# Nanobody substitutions at a putative XRE family transcriptional regulator

A helical phenylalanine, touched by five binder side chains at the outset, marks the site on the target, a putative XRE family transcriptional regulator. All structures and outcomes here are unverified predictions from a structural model, not measurements.

Target sequence: MKSFQDFRSDLAKEDPELFISLEIVGKLIAARDRHKISQRKLSELSGVPQKTISRIENGLDVPKMQTLIKLTDALDL

Starting nanobody: QVQLVESGGGLVQAGASLRLSCAASGSLFRFPIFFMGWYRQAPGKQRELVAAILWATPYTNYADSVKGRFTISRDRAKNMVYLQMNSLKPEDTAVYYCNFGGERGDKDKESWGQGTQVTVSS

Numbering is sequential along each chain, not by an antibody scheme. The phenylalanine is target Phe7, met by binder Phe35, Ala52, Leu54, Tyr59 and Asn61. Each round alters the best design so far and is compared with it.

## Round 1

The binder bearing asparagine in place of Thr57, aspartate in place of Asn61 and tyrosine in place of Phe100 is predicted to stick less well. Asn57 reaches target Leu22, and Tyr100 grazes target Phe4. In CDR2, Asp61 trades a hydrogen bond to target Asp10 for like-charge proximity, a plausible cost.

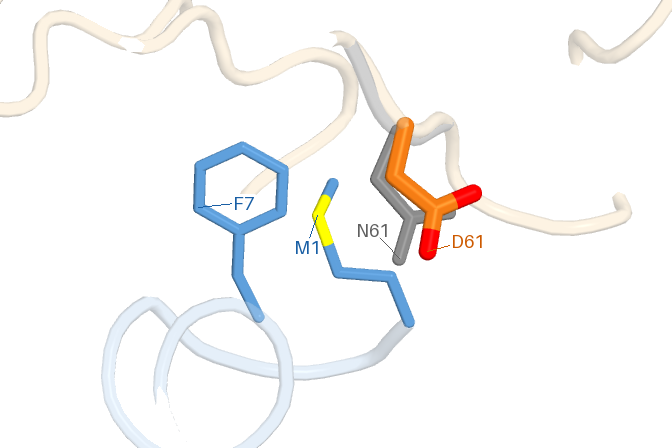
Aspartate in place of Asn61 near target Met1 and Phe7, old binder overlaid, with the old side chain gray, the new orange and target residues blue. Only one of the repeated predictions is pictured each time, with dashes for its possible hydrogen bonds; the discussion ignores those that don't recur across predictions.

## Round 2

Following tyrosine in place of Phe35, aspartate in place of Asn99 and leucine in place of Phe100, predicted binding is about as tight as before. Tyr35 in CDR1 preserves the aromatic packing against target Phe4 and Phe7, and neither CDR3 position makes lasting contact. The starting design stays.

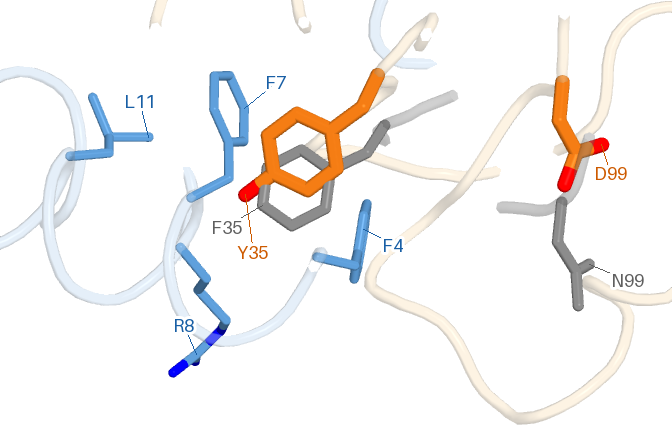
Tyrosine in place of Phe35 and aspartate in place of Asn99, with target Phe4, Phe7, Arg8 and Leu11.

## Round 3

With threonine in place of Ile33, proline in place of Ala52 and glutamine in place of Asn99, modelled association deteriorates. Pro52 and Gln99 reach target Phe4, but Thr33 in CDR1 leaves target Leu22 and Glu23. Binder Asn61 and Arg76 also lose their original hydrogen bonds, so no single cause stands out.

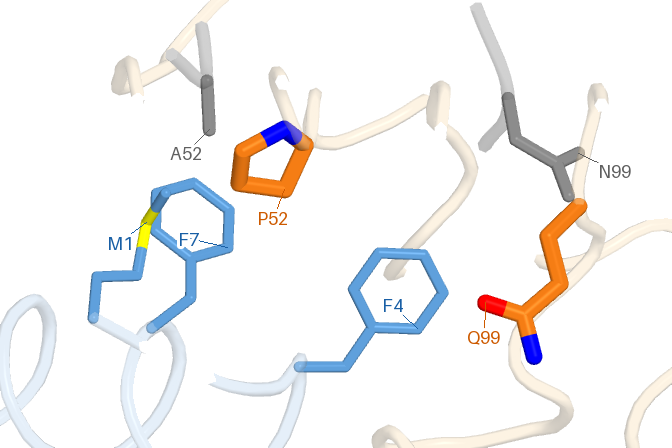
Proline in place of Ala52 and glutamine in place of Asn99, with target Met1, Phe4 and Phe7.

## Round 4

In the presence of methionine in place of Tyr59 and isoleucine in place of Thr60, both in CDR2, predicted binding is greatly diminished. No reliable pose emerges. Tyr59 covers target Phe7 and Leu11 and hydrogen-bonds to target Glu14, a polar role methionine is ill suited to fill.

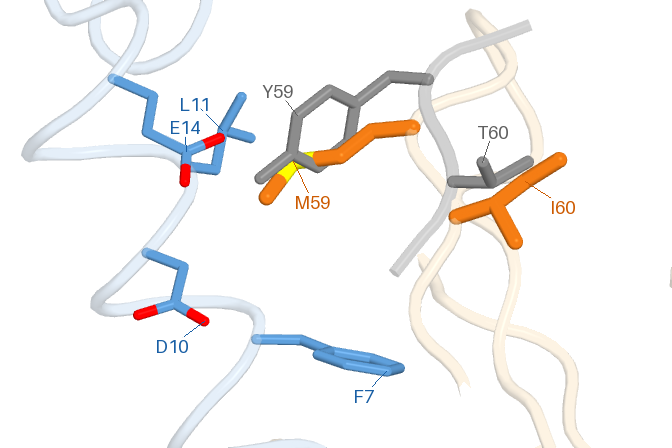
Methionine in place of Tyr59 and isoleucine in place of Thr60, with target Phe7, Asp10, Leu11 and Glu14.

## Round 5

The binder bearing alanine in place of Leu54 and serine in place of Gly102 is expected to stick less well. Leu54 in CDR2 spans target Phe7, Leu11, Leu18 and Leu22, whereas alanine only brushes Leu22, probably leaving this hydrophobic patch underfilled. Ser102 makes no stable contact.

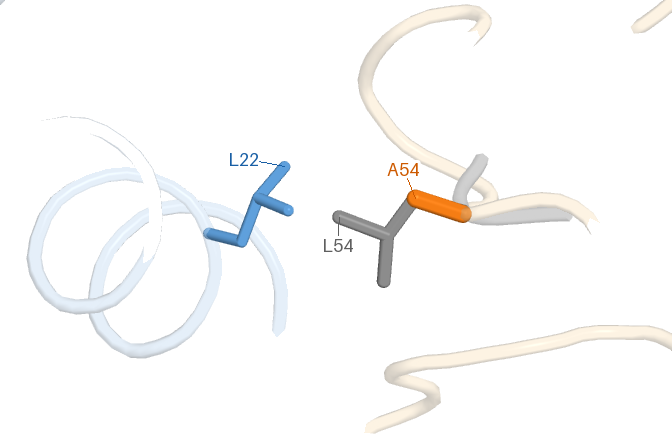
Alanine in place of Leu54 near target Leu22, old binder overlaid.

## Round 6

Following proline in place of Thr57, valine in place of Phe100 and leucine in place of Gly101, computed binding is far weaker. The model cannot place the binder with confidence. The original residues scarcely touch the target, so contacts offer no explanation; restricted CDR2 or CDR3 backbones might.

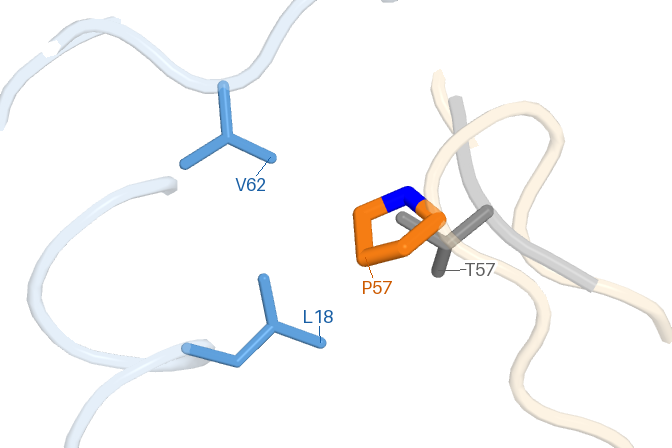
Proline in place of Thr57, with target Leu18 and Val62.

## Round 7

With arginine in place of Ile33 and aspartate in place of Tyr59, predicted association deteriorates sharply. No dependable pose remains. Arginine could bring charge against hydrophobic target Leu22, while aspartate may be repelled by target Asp10, Glu14 and Asp15.

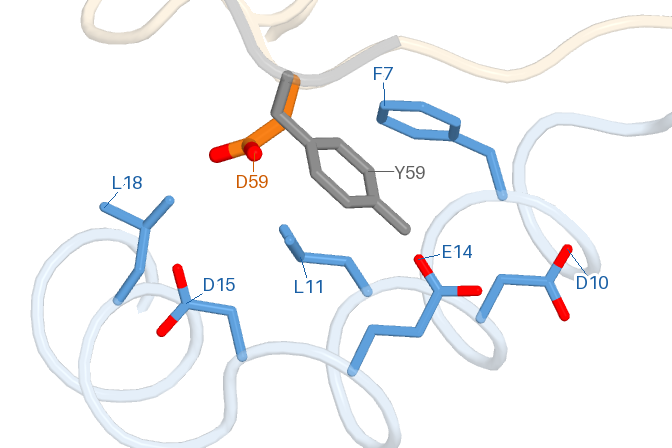
Aspartate in place of Tyr59, with target Phe7, Asp10, Leu11, Glu14, Asp15 and Leu18.

## Round 8

In the presence of isoleucine in place of Tyr59 and proline in place of Gly101, modelled binding is severely diminished. The pose is again uncertain. Isoleucine cannot donate a side-chain hydrogen bond to target Glu14, and proline may distort CDR3; either could be responsible.

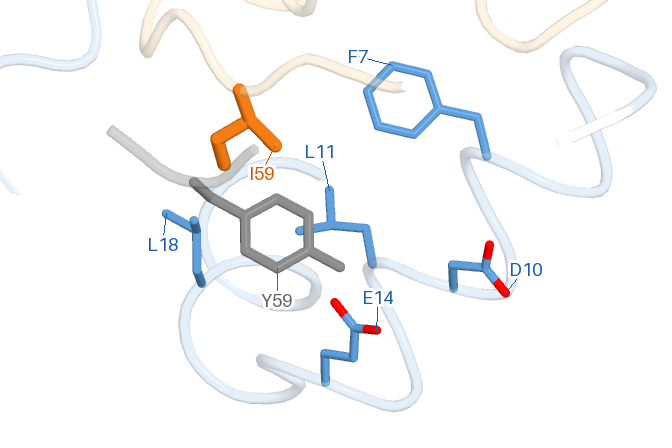
Isoleucine in place of Tyr59, with target Phe7, Asp10, Leu11, Glu14 and Leu18.

## Round 9

The binder bearing glutamine in place of Pro32 and isoleucine in place of Phe35, both in CDR1, is predicted to stick less well. Pro32 rests on target Gly26, whereas glutamine merely skims target Ile29. Ile35 still meets target Phe4 and Phe7, perhaps less snugly than a ring.

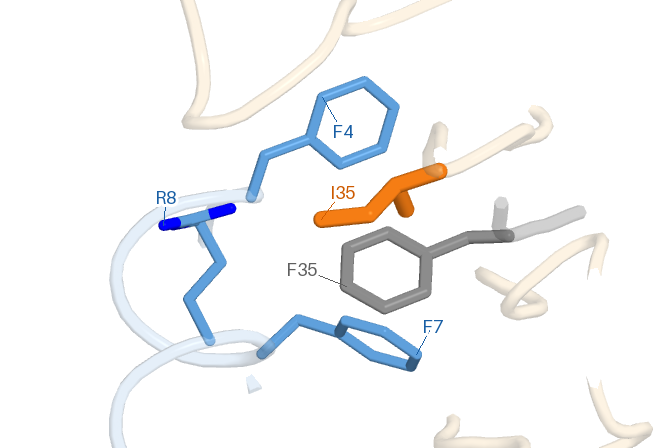
Isoleucine in place of Phe35, with target Phe4, Phe7 and Arg8.

## Round 10

Following serine in place of Phe29 and tryptophan in place of Arg104, the binder is expected to bind less tightly. Ser29 gives up packing on target Asn58, and Trp104 in CDR3 reaches target Arg8 and Phe19. The pose shifts, and binder Leu54 leaves target Phe7, Leu11 and Leu18, which may outweigh the gain.

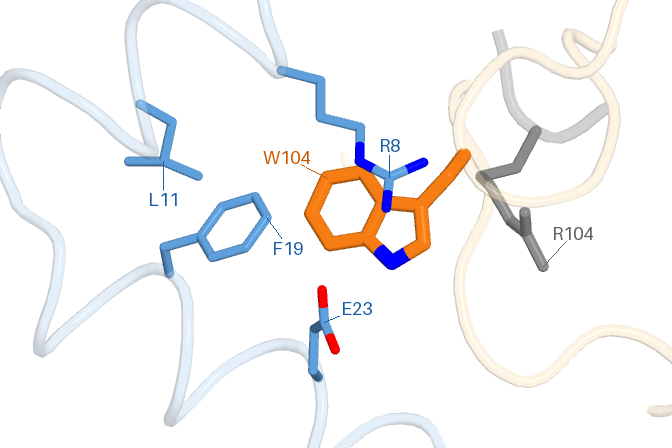
Tryptophan in place of Arg104, with target Arg8, Leu11, Phe19 and Glu23.

## Round 11

With isoleucine in place of Phe29 and proline in place of Ile33, computed association roughly holds. These CDR1 positions lose their contacts with target Asn58, Leu22 and Glu23, suggesting that those contacts are dispensable here. The starting design remains the best design so far.

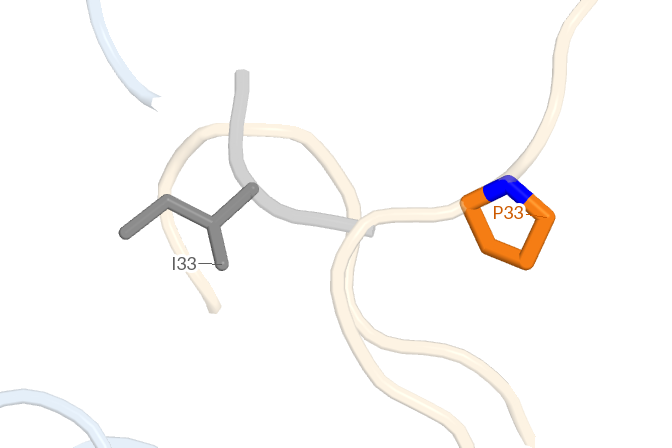
Proline in place of Ile33, old binder overlaid, with no target residue near enough to draw.

## Round 12

In the presence of phenylalanine in place of Leu28, tyrosine in place of Phe35 and valine in place of Ala56, predicted binding is enhanced. Phe28 makes no lasting contact, and Tyr35 extends its packing to target Arg8. In CDR2, Ala56 offers a backbone hydrogen bond to target Gly59, whereas the bulkier valine nestles against target Leu22 and the Gly59–Val62 loop. Valine is a plausible contributor, though its effect is not isolated. All three substitutions carry forward.

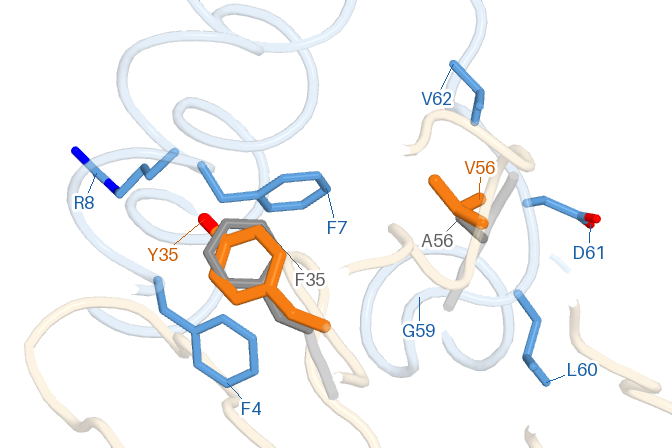
Valine in place of Ala56 and tyrosine in place of Phe35, with target Phe4, Phe7, Arg8 and Gly59 through Val62.

## Round 13

The binder bearing methionine in place of Ile33 and arginine in place of Tyr59 is predicted to stick better. Flexible Met33 keeps target Leu22 and adds target Phe19. Arg59 exchanges tyrosine's packing and hydrogen bonding for a salt bridge with target Asp15. This acidic edge may reward a long hydrogen-bond donor, which methionine, aspartate and isoleucine are not. Both substitutions are kept.

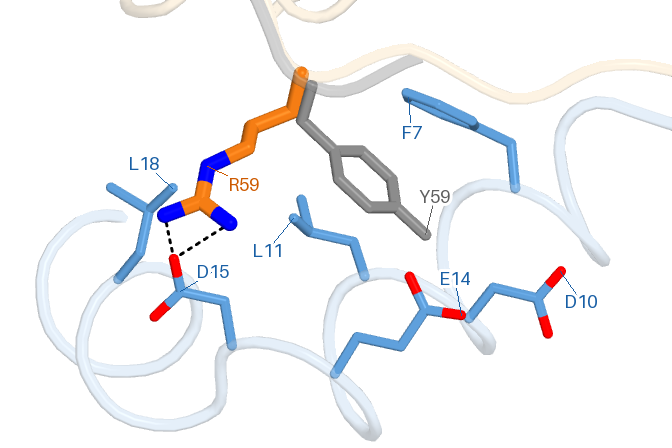
Arginine in place of Tyr59, with target Phe7, Asp10, Leu11, Glu14, Asp15 and Leu18.

## Round 14

Following threonine in place of Gly102 and asparagine in place of Asp106, both in CDR3, modelled binding is weaker. Faint contacts with target Arg8 and Gln5 vanish. Binder Arg30 gains a salt bridge with target Asp33, but binder Leu54 slips off target Phe7 and Leu11, possibly the greater change.

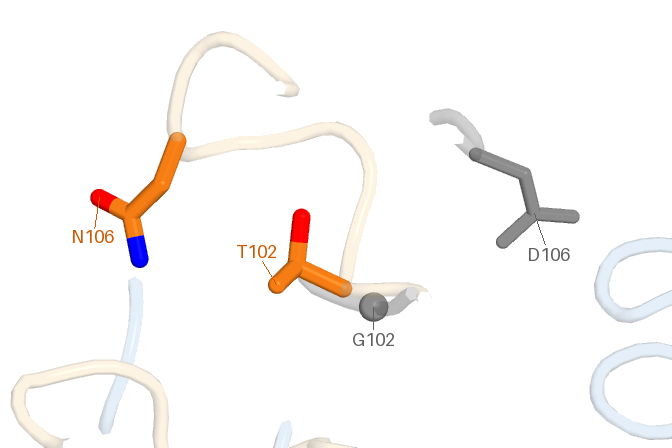
Asparagine in place of Asp106 and threonine in place of Gly102, old binder overlaid, with no target residue within drawing distance.

## Round 15

With serine in place of Arg59 and leucine in place of Phe100, predicted association deteriorates. Position 100 grazes target Phe4 either way. Serine loses the salt bridge with target Asp15, consistent with a need for reach, and binder Leu54 loses target Leu11 and Leu22.

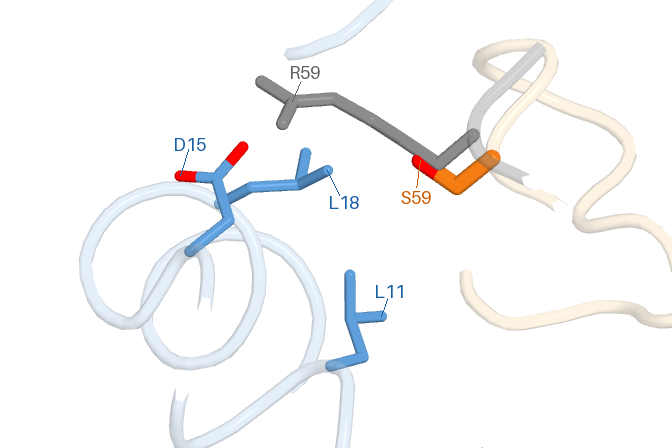
Serine in place of Arg59, with target Leu11, Asp15 and Leu18.

## Round 16

In the presence of serine in place of Phe29 and tyrosine in place of Lys109, computed binding is enhanced. Ser29 only brushes target Asn58, and Tyr109 in CDR3 makes no stable contact. The pose shifts, letting binder Arg30 pack on target Ile29 and pair with target Asp33. Ser29 also features in the weaker design of round 10, so any benefit probably depends on context. Both substitutions carry forward.

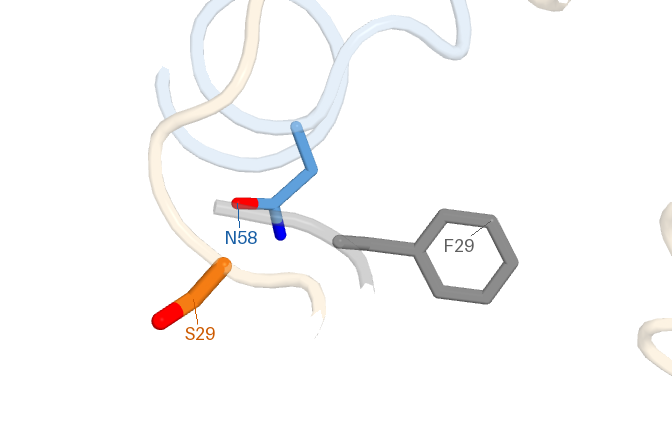
Serine in place of Phe29, with target Asn58.

## Round 17

The binder bearing arginine in place of Tyr35 and phenylalanine in place of Glu103 is expected to stick far less well. Arg35 loses both packing and a hydrogen bond to target Phe7. Phe103 in CDR3 packs widely, including on target Leu11, Phe19 and Leu22, but forfeits the salt bridge with target Arg8. The pose shifts and CDR1 loses backbone hydrogen bonds, so the added packing apparently cannot compensate.

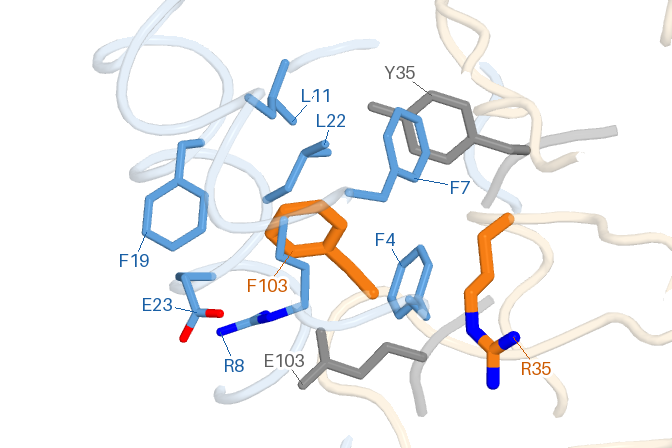
Phenylalanine in place of Glu103 and arginine in place of Tyr35, with target Phe4, Phe7, Arg8, Leu11, Phe19, Leu22 and Glu23.

## Round 18

Following leucine in place of Phe34, glutamine in place of Gly101 and tyrosine in place of Gly102, predicted binding is much weaker. Gln101 packs on target Phe4, while Leu34 and Tyr102 lose light contacts. Binder Phe31 and Tyr35 lose hydrogen bonds to target Gly59 and Phe7, perhaps because the loops rearrange without their glycines.

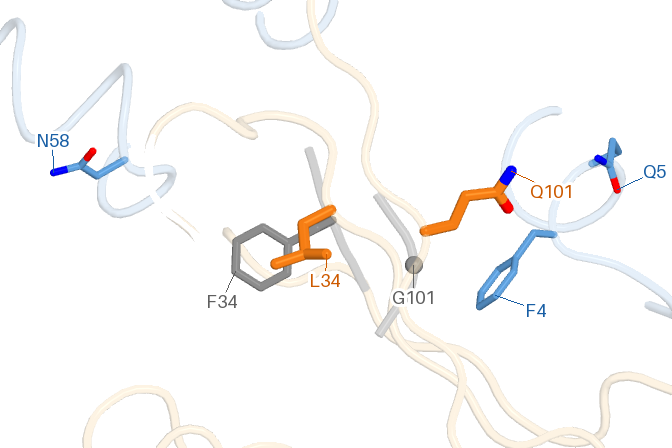
Glutamine in place of Gly101 and leucine in place of Phe34, with target Phe4, Gln5 and Asn58.

## What the predictions favor

The best design overall comes from round 16 and combines Phe28, Ser29, Met33, Tyr35, Val56, Arg59 and Tyr109. It is predicted to bind far better than the start, with a confidently modelled interface.

Final nanobody: QVQLVESGGGLVQAGASLRLSCAASGSFSRFPMFYMGWYRQAPGKQRELVAAILWVTPRTNYADSVKGRFTISRDRAKNMVYLQMNSLKPEDTAVYYCNFGGERGDKDYESWGQGTQVTVSS

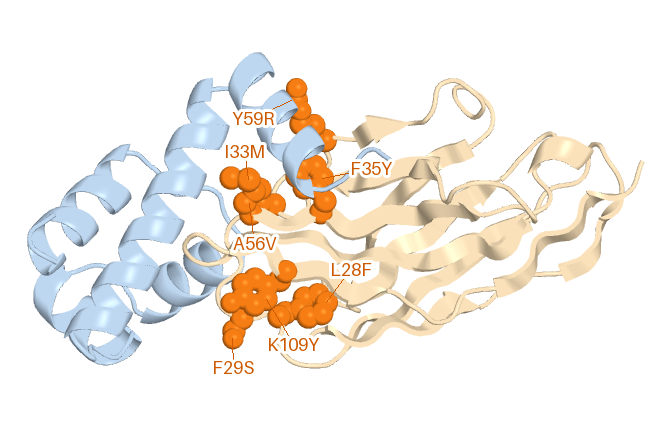
The whole final complex, target pale blue and binder pale orange, with side chains that differ from the start as orange spheres.

The predictions favor a hydrophobic center on the binder: an aromatic ring at 35 against target Phe4 and Phe7, leucine at 54 against target Leu11, methionine at 33 by target Phe19 and Leu22, and valine at 56 against the target's Gly59–Val62 loop. Binder Pro32 covers target Val25 and Ile29, while binder Phe31 makes backbone hydrogen bonds with target Glu57 and Gly59.

At the rim they favor complementary charges. Binder Arg59 pairs with target Glu14 in the final model and Asp15 earlier, binder Arg30 with target Asp33, and binder Glu103 with target Arg8.

Since substitutions always come in groups, individual effects remain inferences. The predictions argue against acidic binder residues at 59 or 61, short or purely nonpolar ones at 59, arginine at 33 or 35, shrinking Leu54, and replacing Gly101 or Gly102.